# Side-chain replacements in an antibody against a bacterial beta/gamma crystallin

Our target was a bacterial beta/gamma crystallin: MKKYAVMILCQLCMLMYSATAMAATAINADGYYKGIKLCGKVKVVEHFADIKVKVVESFPDLRVKVVNAFPDAIGKWQFVEHGEDFTVQFVESFPDIKIKYVESFPGVE

We began with this antibody Fv, numbered sequentially along each chain: VH: EVTLKESGPALVKPTQTLTLTCTFSGFLFSTSGLSLGWIRQPPGKALEWLANIWSSDKKYYNPSLKNRLTISKDTSKNQVVLTMTNMDPVDTATYYCARENHVSTAVWGQGTMVTVSS VL: DIQMTQSPSSLSASVGDRVTITCLASEDVSGLLAWYQQKPGKAPKLLIYAASTLESGVPSRFSGSGSGTDYTLTISSLQPEDFATYYCQQKLKTPYTFGGGTKVEIK

Folding the sequences together gives this model.
Amino acid sequence: MKKYAVMILCQLCMLMYSATAMAATAINADGYYKGIKLCGKVKVVEHFADIKVKVVESFPDLRVKVVNAFPDAIGKWQFVEHGEDFTVQFVESFPDIKIKYVESFPGVE
Amino acid sequence: EVTLKESGPALVKPTQTLTLTCTFSGFLFSTSGLSLGWIRQPPGKALEWLANIWSSDKKYYNPSLKNRLTISKDTSKNQVVLTMTNMDPVDTATYYCARENHVSTAVWGQGTMVTVSS
Amino acid sequence: DIQMTQSPSSLSASVGDRVTITCLASEDVSGLLAWYQQKPGKAPKLLIYAASTLESGVPSRFSGSGSGTDYTLTISSLQPEDFATYYCQQKLKTPYTFGGGTKVEIK
Repeated sequence: MKKYAVMILCQLCMLMYSATAMAATAINADGYYKGIKLCGKVKVVEHFADIKVKVVESFPDLRVKVVNAFPDAIGKWQFVEHGEDFTVQFVESFPDIKIKYVESFPGVE
Repeated sequence: EVTLKESGPALVKPTQTLTLTCTFSGFLFSTSGLSLGWIRQPPGKALEWLANIWSSDKKYYNPSLKNRLTISKDTSKNQVVLTMTNMDPVDTATYYCARENHVSTAVWGQGTMVTVSS
Repeated sequence: DIQMTQSPSSLSASVGDRVTITCLASEDVSGLLAWYQQKPGKAPKLLIYAASTLESGVPSRFSGSGSGTDYTLTISSLQPEDFATYYCQQKLKTPYTFGGGTKVEIK
């Protein structure tokens, strides 16, 4: 009682790790979500955004650095009212991606 | 047009419970990523964030107020209600209802002055 | 809680002056910083969010900058309607604390 308990725990850990890896965001390694490059000028909207975003403290899909100009790398977002490259809607449930605001090392997890 | 209107008593005695109602119009609160909340300002002093409630019904409170606050919503009436227990003269302030998202607080009511005095 | 320290608490300036107000956070707020203008007897008005993004309808003489813990509101050429009290607010985590305010007075 029990070699099987240790083995089941290892299998559960492996399943959780595999599920985490398989459930990894739809953001590809190049920083695109469904054809949208996740850098640039971002407009916040209340409805019908290109991307539904949840802000989280841990396990983000994307680390976002808020910038004033030159949003020229994945995860560098400049919030604007006009001239946006894509739109986001903040949500609490069923997000397309989870983000965390950072000062350094923006990008895909 | 988005509007927020605060209502409640102008005068409350010490130890009584304050109930403030925010009636909102011009937007659908139930749809996404917005919160409605309360911010107060004692005469001549700074703004103090009190509480908010998200459209998902998730609630956050300023911990400095020691569980004196309760926030709730009634979507059928387009209302958000703040209850604050055990009022004290230091709680004398203008109370604002406000609509927030994750980056800003862009819509404010006109505020309602609440005086706590014997 | 994240403490927000504004400086100066008050200042006197003339029409046309460049005015700079600073806001210091007790910890990194990652650019989630908003600025508000409040005139006596009125509700606050949003000027800038996300540290540097000008709210629609706000004059371009207002600008915001900064990162991490240090943030600045600048009025490039002060106008008569800009005499007000200004507040910063962090929006990273609850409670969404405000600074103590900076009163800008006519001189």

Every structure and every shift in binding here was computed, not measured.

## Trial 1: light-chain A50V

Let's start with A50V, in light-chain CDR-L2, where the alanine rested against the target's F79. By the model's reckoning, this variant was a weaker binder than the starting design, our reference until something improved on it. It could not be placed reliably on the target. Perhaps there was too little room beside that ring for a branched side chain.

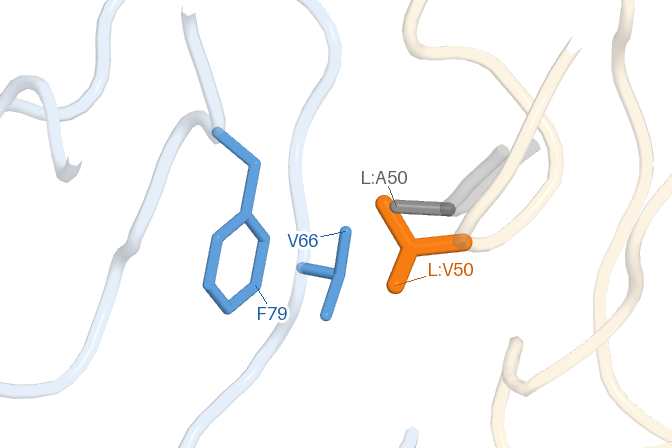
Light-chain A50V near V66 and F79, with the old side chain in gray, the new one in orange and target residues in blue. Throughout, dashed lines are the polar contacts of just the one model drawn; the text follows the consensus of the predictions, so the two can differ.

## Trial 2: heavy-chain S32R, light-chain L32K

Next came two positive charges. Heavy-chain S32R replaced a serine that grazed target H47, and light-chain L32K a leucine lying against target Y101. With both in place, the antibody was predicted to bind far more loosely than the reference. No dependable pose emerged, and either replacement could have been responsible.

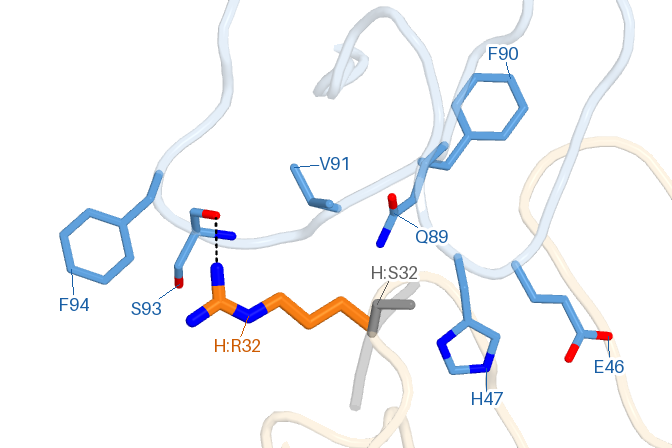
Heavy-chain S32R among target residues including E46, H47, Q89 and F90.

## Trial 3: light-chain T53N/E55D

Before T53N/E55D, light-chain T53 touched target F79 and hydrogen-bonded to its backbone, while light-chain E55 sat near another acid, target E81. The variant's computed binding was weaker than that of the reference, and its placement was uncertain. Aspartate kept the negative charge, and asparagine may have suited F79 less well than threonine.

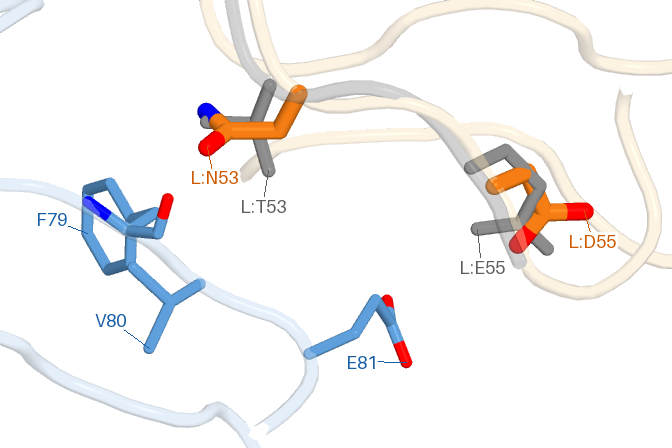
Light-chain T53N/E55D beside target F79, V80 and E81.

## Trial 4: heavy-chain V103W

Now to CDR-H3, where heavy-chain V103 leaned on target F90. What would a tryptophan do there? Computationally, the antibody carrying V103W bound less favorably than the reference. There was no trustworthy complex to inspect, but the large indole may simply have overfilled the space.

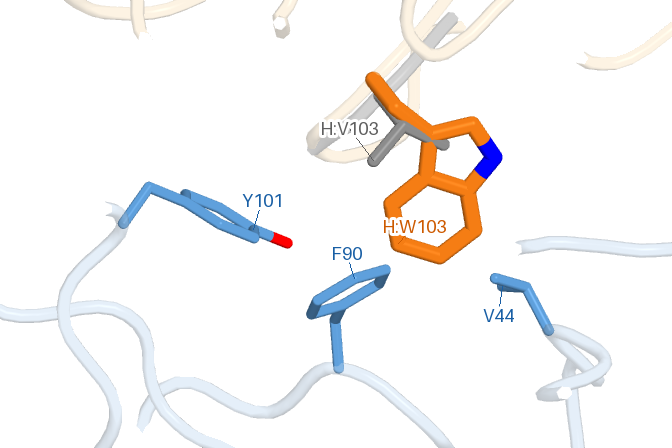
Heavy-chain V103W laid onto the reference pose, with target V44, F90 and Y101.

## Trial 5: heavy-chain S56A, light-chain Y49R

Heavy-chain S56 lay against target E92, and light-chain Y49, a framework residue, hydrogen-bonded to target E81. The antibody was modified through S56A/Y49R, and its predicted affinity fell far below that of the reference. The pose was left in doubt. Arginine near a glutamate sounds attractive, but this pair could not tell us what each replacement did.

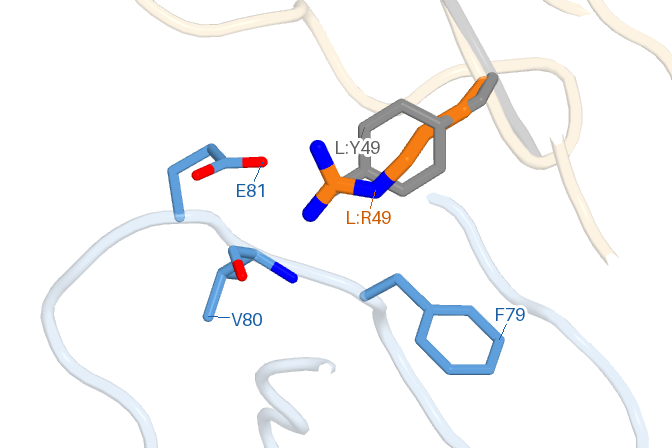
Light-chain Y49R overlaid on the reference pose, near target F79, V80 and E81.

## Trial 6: heavy-chain L34V, light-chain S30E

Here heavy-chain L34V shortened a residue that brushed target E46, and light-chain S30E put an acid where serine met target Y101. Relative to the reference, the pair made the modelled interaction much weaker, with no reliable pose. Repulsion between the new glutamate and nearby target E103 was one possible cause, though the shorter valine may also have mattered.

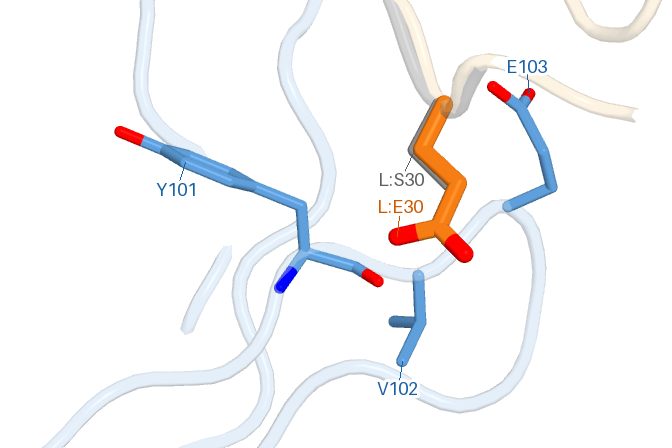
Light-chain S30E superimposed on the reference pose, with target Y101, V102 and E103.

## Trial 7: heavy-chain V103I

Back at the heavy-chain valine against target F90, V103I added a single carbon. By the model's reckoning, this variant was a stronger binder, and it became the reference. Isoleucine kept the F90 contact and reached target F79 too. Remember the tryptophan: this greasy patch seemed to have room for a little more side chain, but not a lot.

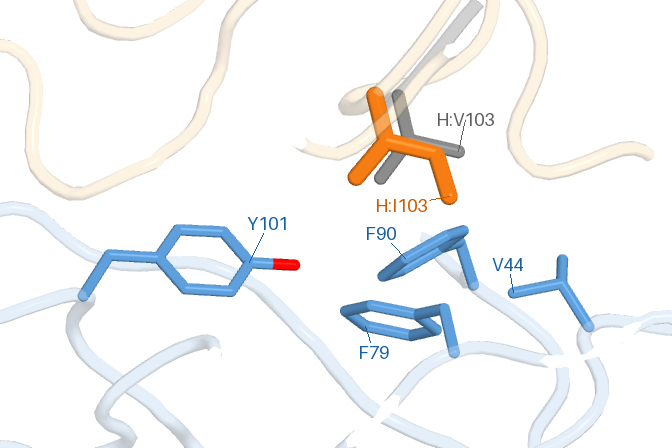
Heavy-chain V103I among target V44, F79, F90 and Y101.

## Trial 8: heavy-chain S35A/Y60N

Heavy-chain S35A/Y60N changed one residue in CDR-H1 and one in CDR-H2, neither in consistent contact with the target. Once both were made, the antibody was predicted to bind more tightly than the reference, so both were carried forward.

The new residues made no lasting contact either. Elsewhere, hydrogen bonds from heavy-chain G33 to target F90 and from heavy-chain S56 to target E92 disappeared, as did the packing of light-chain D28 against target E103. So the contacts did not explain this gain.

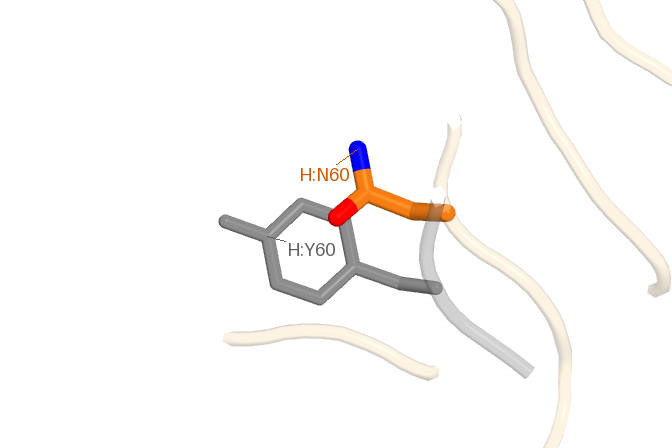
Heavy-chain Y60N, with no target residue close enough to draw.

## Trial 9: heavy-chain S32M/H102Y

Consider heavy-chain S32M/H102Y. The serine skimmed target E46 and Q89, while the histidine sat against target V55 and F90 and hydrogen-bonded to E92. This variant's predicted binding was far weaker than that of the reference.

Locally, you would hardly have guessed it: methionine packed against E46, and tyrosine kept the histidine's partners. But the pose moved, and the light chain lost contacts with target E81, Y101 and E103. Extra bulk at either position may have levered the antibody aside.

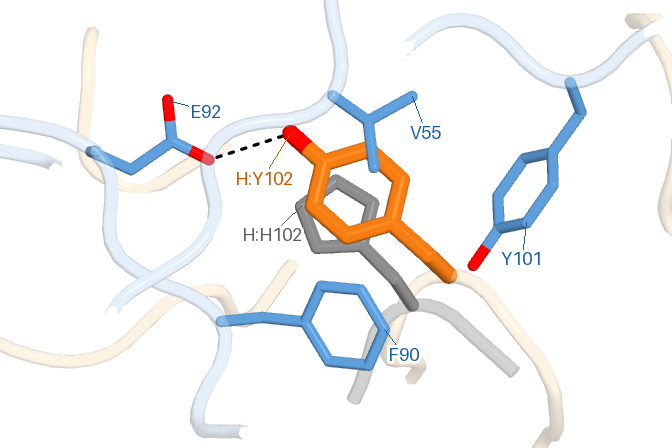
Heavy-chain H102Y beside target V55, F90, E92 and Y101.

## Trial 10: heavy-chain H102I, light-chain Y49R

Heavy-chain H102I replaced that same histidine, and light-chain Y49R the tyrosine that touched and hydrogen-bonded to target E81. Computationally, this antibody bound much less favorably than the reference, and its position was unresolved. An isoleucine side chain cannot hydrogen-bond to target E92, which may have contributed, but the arginine was a suspect too.

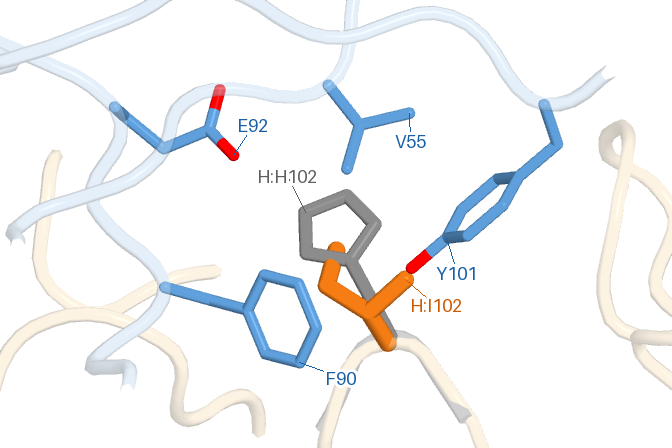
Heavy-chain H102I laid onto the reference pose, with target V55, F90, E92 and Y101.

## Trial 11: heavy-chain I103V, light-chain L32D

By now heavy-chain I103 touched target V44, F79 and F90, and light-chain L32 still met target Y101. With I103V/L32D, predicted affinity dropped steeply from the reference, and no convincing pose was found. Valine undid an earlier gain, and aspartate probably made a poor partner for an aromatic ring. Notice that both charges tried at light-chain 32 accompanied large losses, though neither was tested alone.

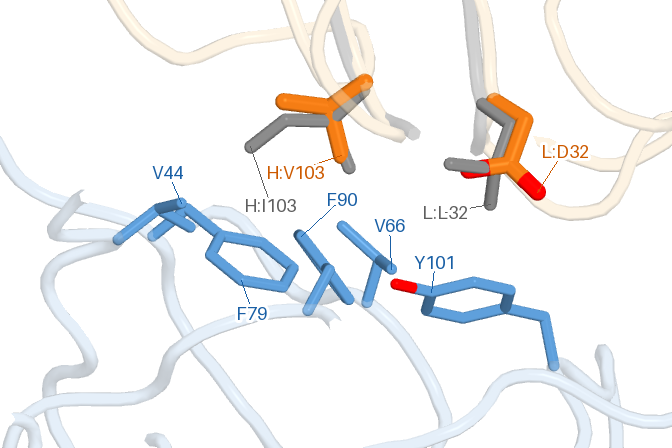
Heavy-chain I103V and light-chain L32D overlaid on the reference pose, with target V44, V66, F79, F90 and Y101.

## Trial 12: heavy-chain S32R

What about heavy-chain S32R by itself, at the CDR-H1 serine that skimmed target E46 and Q89? Relative to the reference, it made the computed interaction far weaker. Arginine reached target V91 and hydrogen-bonded to the backbone of target S93, but the antibody shifted, and heavy-chain H102 came off target V55. Accommodating a long side chain here apparently cost more than its contacts repaid.

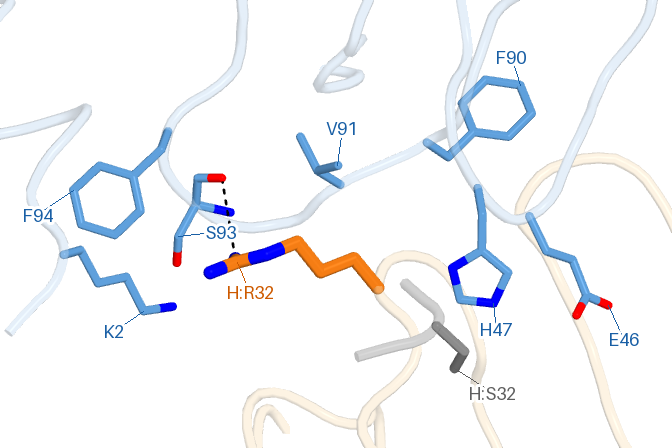
Heavy-chain S32R with target residues including E46, H47, V91 and S93.

## Trial 13: light-chain L54G/E55Q

In CDR-L2, light-chain L54G/E55Q removed a leucine that grazed target E81 and neutralized the glutamate near that same acid. By the model's reckoning, the variant was a stronger binder than the reference, and it took over that role. Both new residues made only glancing contact with E81, so relief of charge repulsion was the likeliest explanation.

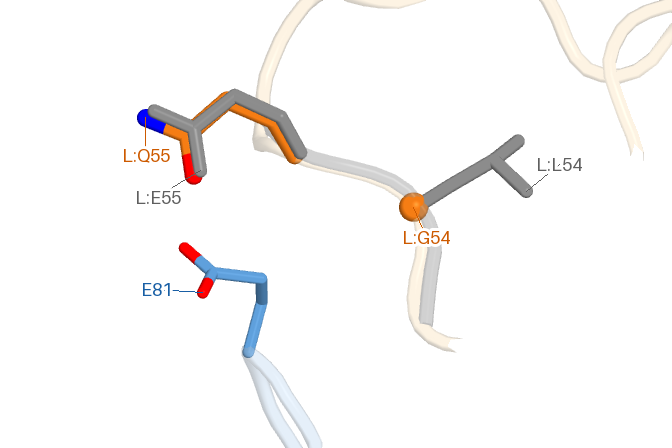
Light-chain L54G/E55Q near target E81.

## Trial 14: light-chain G54L

Light-chain G54L then restored the leucine, replacing a glycine that scarcely reached target E81. With that done, the antibody was predicted to bind about as before, and the reference kept its glycine. Leucine's contact was just as marginal. That tells us the preceding gain probably came from E55Q.

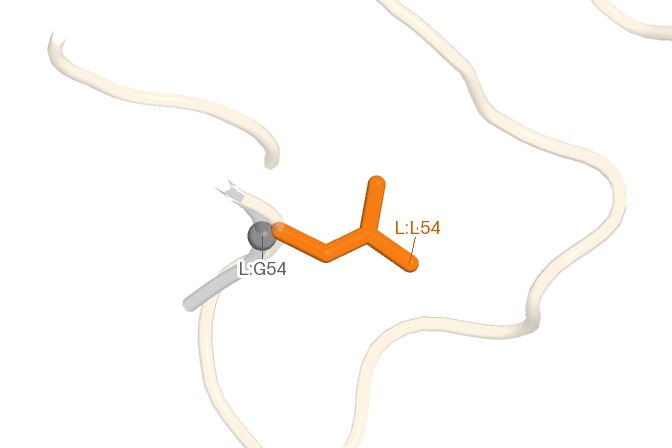
Light-chain G54L, with no target residue near enough to show.

## Trial 15: light-chain S56Y

Farther along that loop, light-chain S56Y enlarged a serine lightly touching target E81 and H82. The variant's modelled binding was weaker than that of the reference. Tyrosine did settle against H82, but heavy-chain L34 lost its packing on target E46, and heavy-chain K58 its salt bridge to target E92. Those losses may have outweighed the local gain.

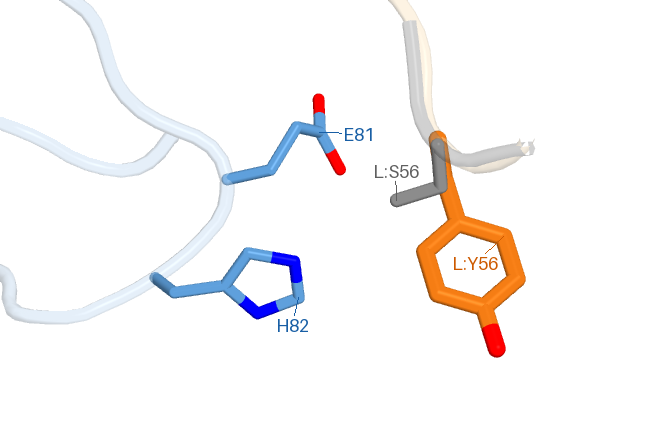
Light-chain S56Y beside target E81 and H82.

## Trial 16: light-chain Y49R

Now take light-chain Y49R alone, replacing the tyrosine that packed and hydrogen-bonded with target E81. Computationally, it bound far less favorably than the reference. Yet arginine lay against E81, formed a salt bridge with it and hydrogen-bonded to the backbone of target V80.

Those contacts did not explain the loss. Perhaps burying a charge was costly, or the ring's shape mattered. Either way, Y49R could have accounted for much of the loss in both earlier pairs containing it.

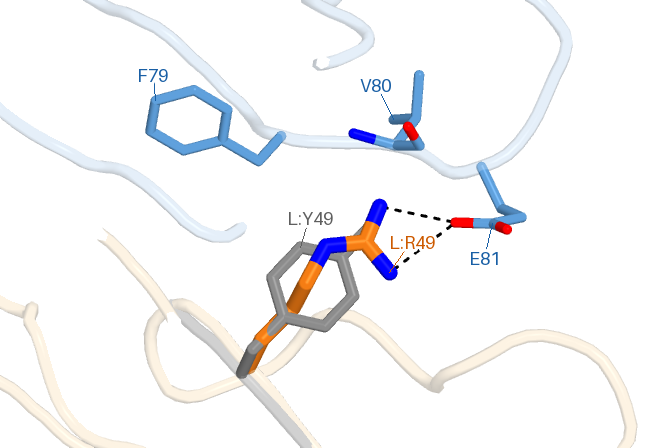
Light-chain Y49R with target F79, V80 and E81.

## Trial 17: heavy-chain G33A, light-chain T53S

Heavy-chain G33 brushed target Q89 and F90, while light-chain T53 touched target F79 and V80 and hydrogen-bonded to the F79 backbone. The antibody was modified through G33A/T53S, and its predicted affinity held roughly steady, so the reference stood.

Alanine packed along target F90, V91 and E92, with a hydrogen bond between its backbone and that of F90. Serine kept both F79 interactions but let go of V80. Elsewhere, contacts formed with target N68, one with E46 vanished, and E92 swapped partners. The gains and losses plausibly cancelled.

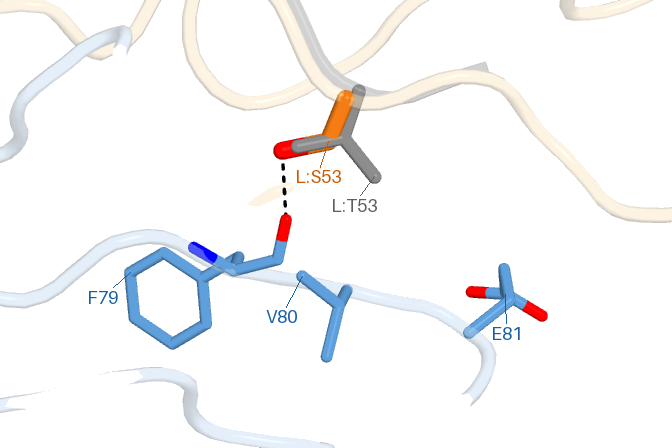
Light-chain T53S beside target F79, V80 and E81.

## Heavy-chain S35A/Y60N/V103I with light-chain L54G/E55Q

The best design overall came from trial 13 and was predicted to bind far better than the start: VH: EVTLKESGPALVKPTQTLTLTCTFSGFLFSTSGLALGWIRQPPGKALEWLANIWSSDKKNYNPSLKNRLTISKDTSKNQVVLTMTNMDPVDTATYYCARENHISTAVWGQGTMVTVSS VL: DIQMTQSPSSLSASVGDRVTITCLASEDVSGLLAWYQQKPGKAPKLLIYAASTGQSGVPSRFSGSGSGTDYTLTISSLQPEDFATYYCQQKLKTPYTFGGGTKVEIK

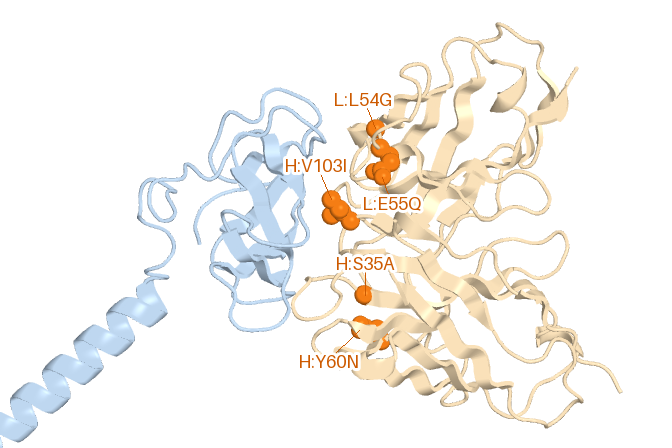
The whole final complex, with the target in pale blue, the antibody in pale orange and side chains that differ from the start as orange spheres.

So what did this target want? The predictions favored closely fitted hydrophobic side chains on its aromatic residues. At heavy-chain 103, against target V44, F79 and F90, isoleucine beat both valine and tryptophan. Against target F79, light-chain 50 did better as alanine than valine, with light-chain T53 supplying a hydrogen bond to the target backbone. The best design also kept heavy-chain H102 on target V55 and F90, and the uncharged light-chain S30, L32 and L92 on target Y101.

Then there were the target's acids. Heavy-chain R99 paired with target E46 and heavy-chain K58 with target E92, although neither was varied. Near target E81, the predictions favored neutral polar partners: tyrosine at light-chain 49 and glutamine at light-chain 55.

They argued against arginine at light-chain 49, long side chains at heavy-chain 32, tyrosine at light-chain 56 and, less certainly, charges beside target Y101. Several of those replacements made appealing new contacts and still lowered predicted binding, so judge each one by what happens to the whole interface.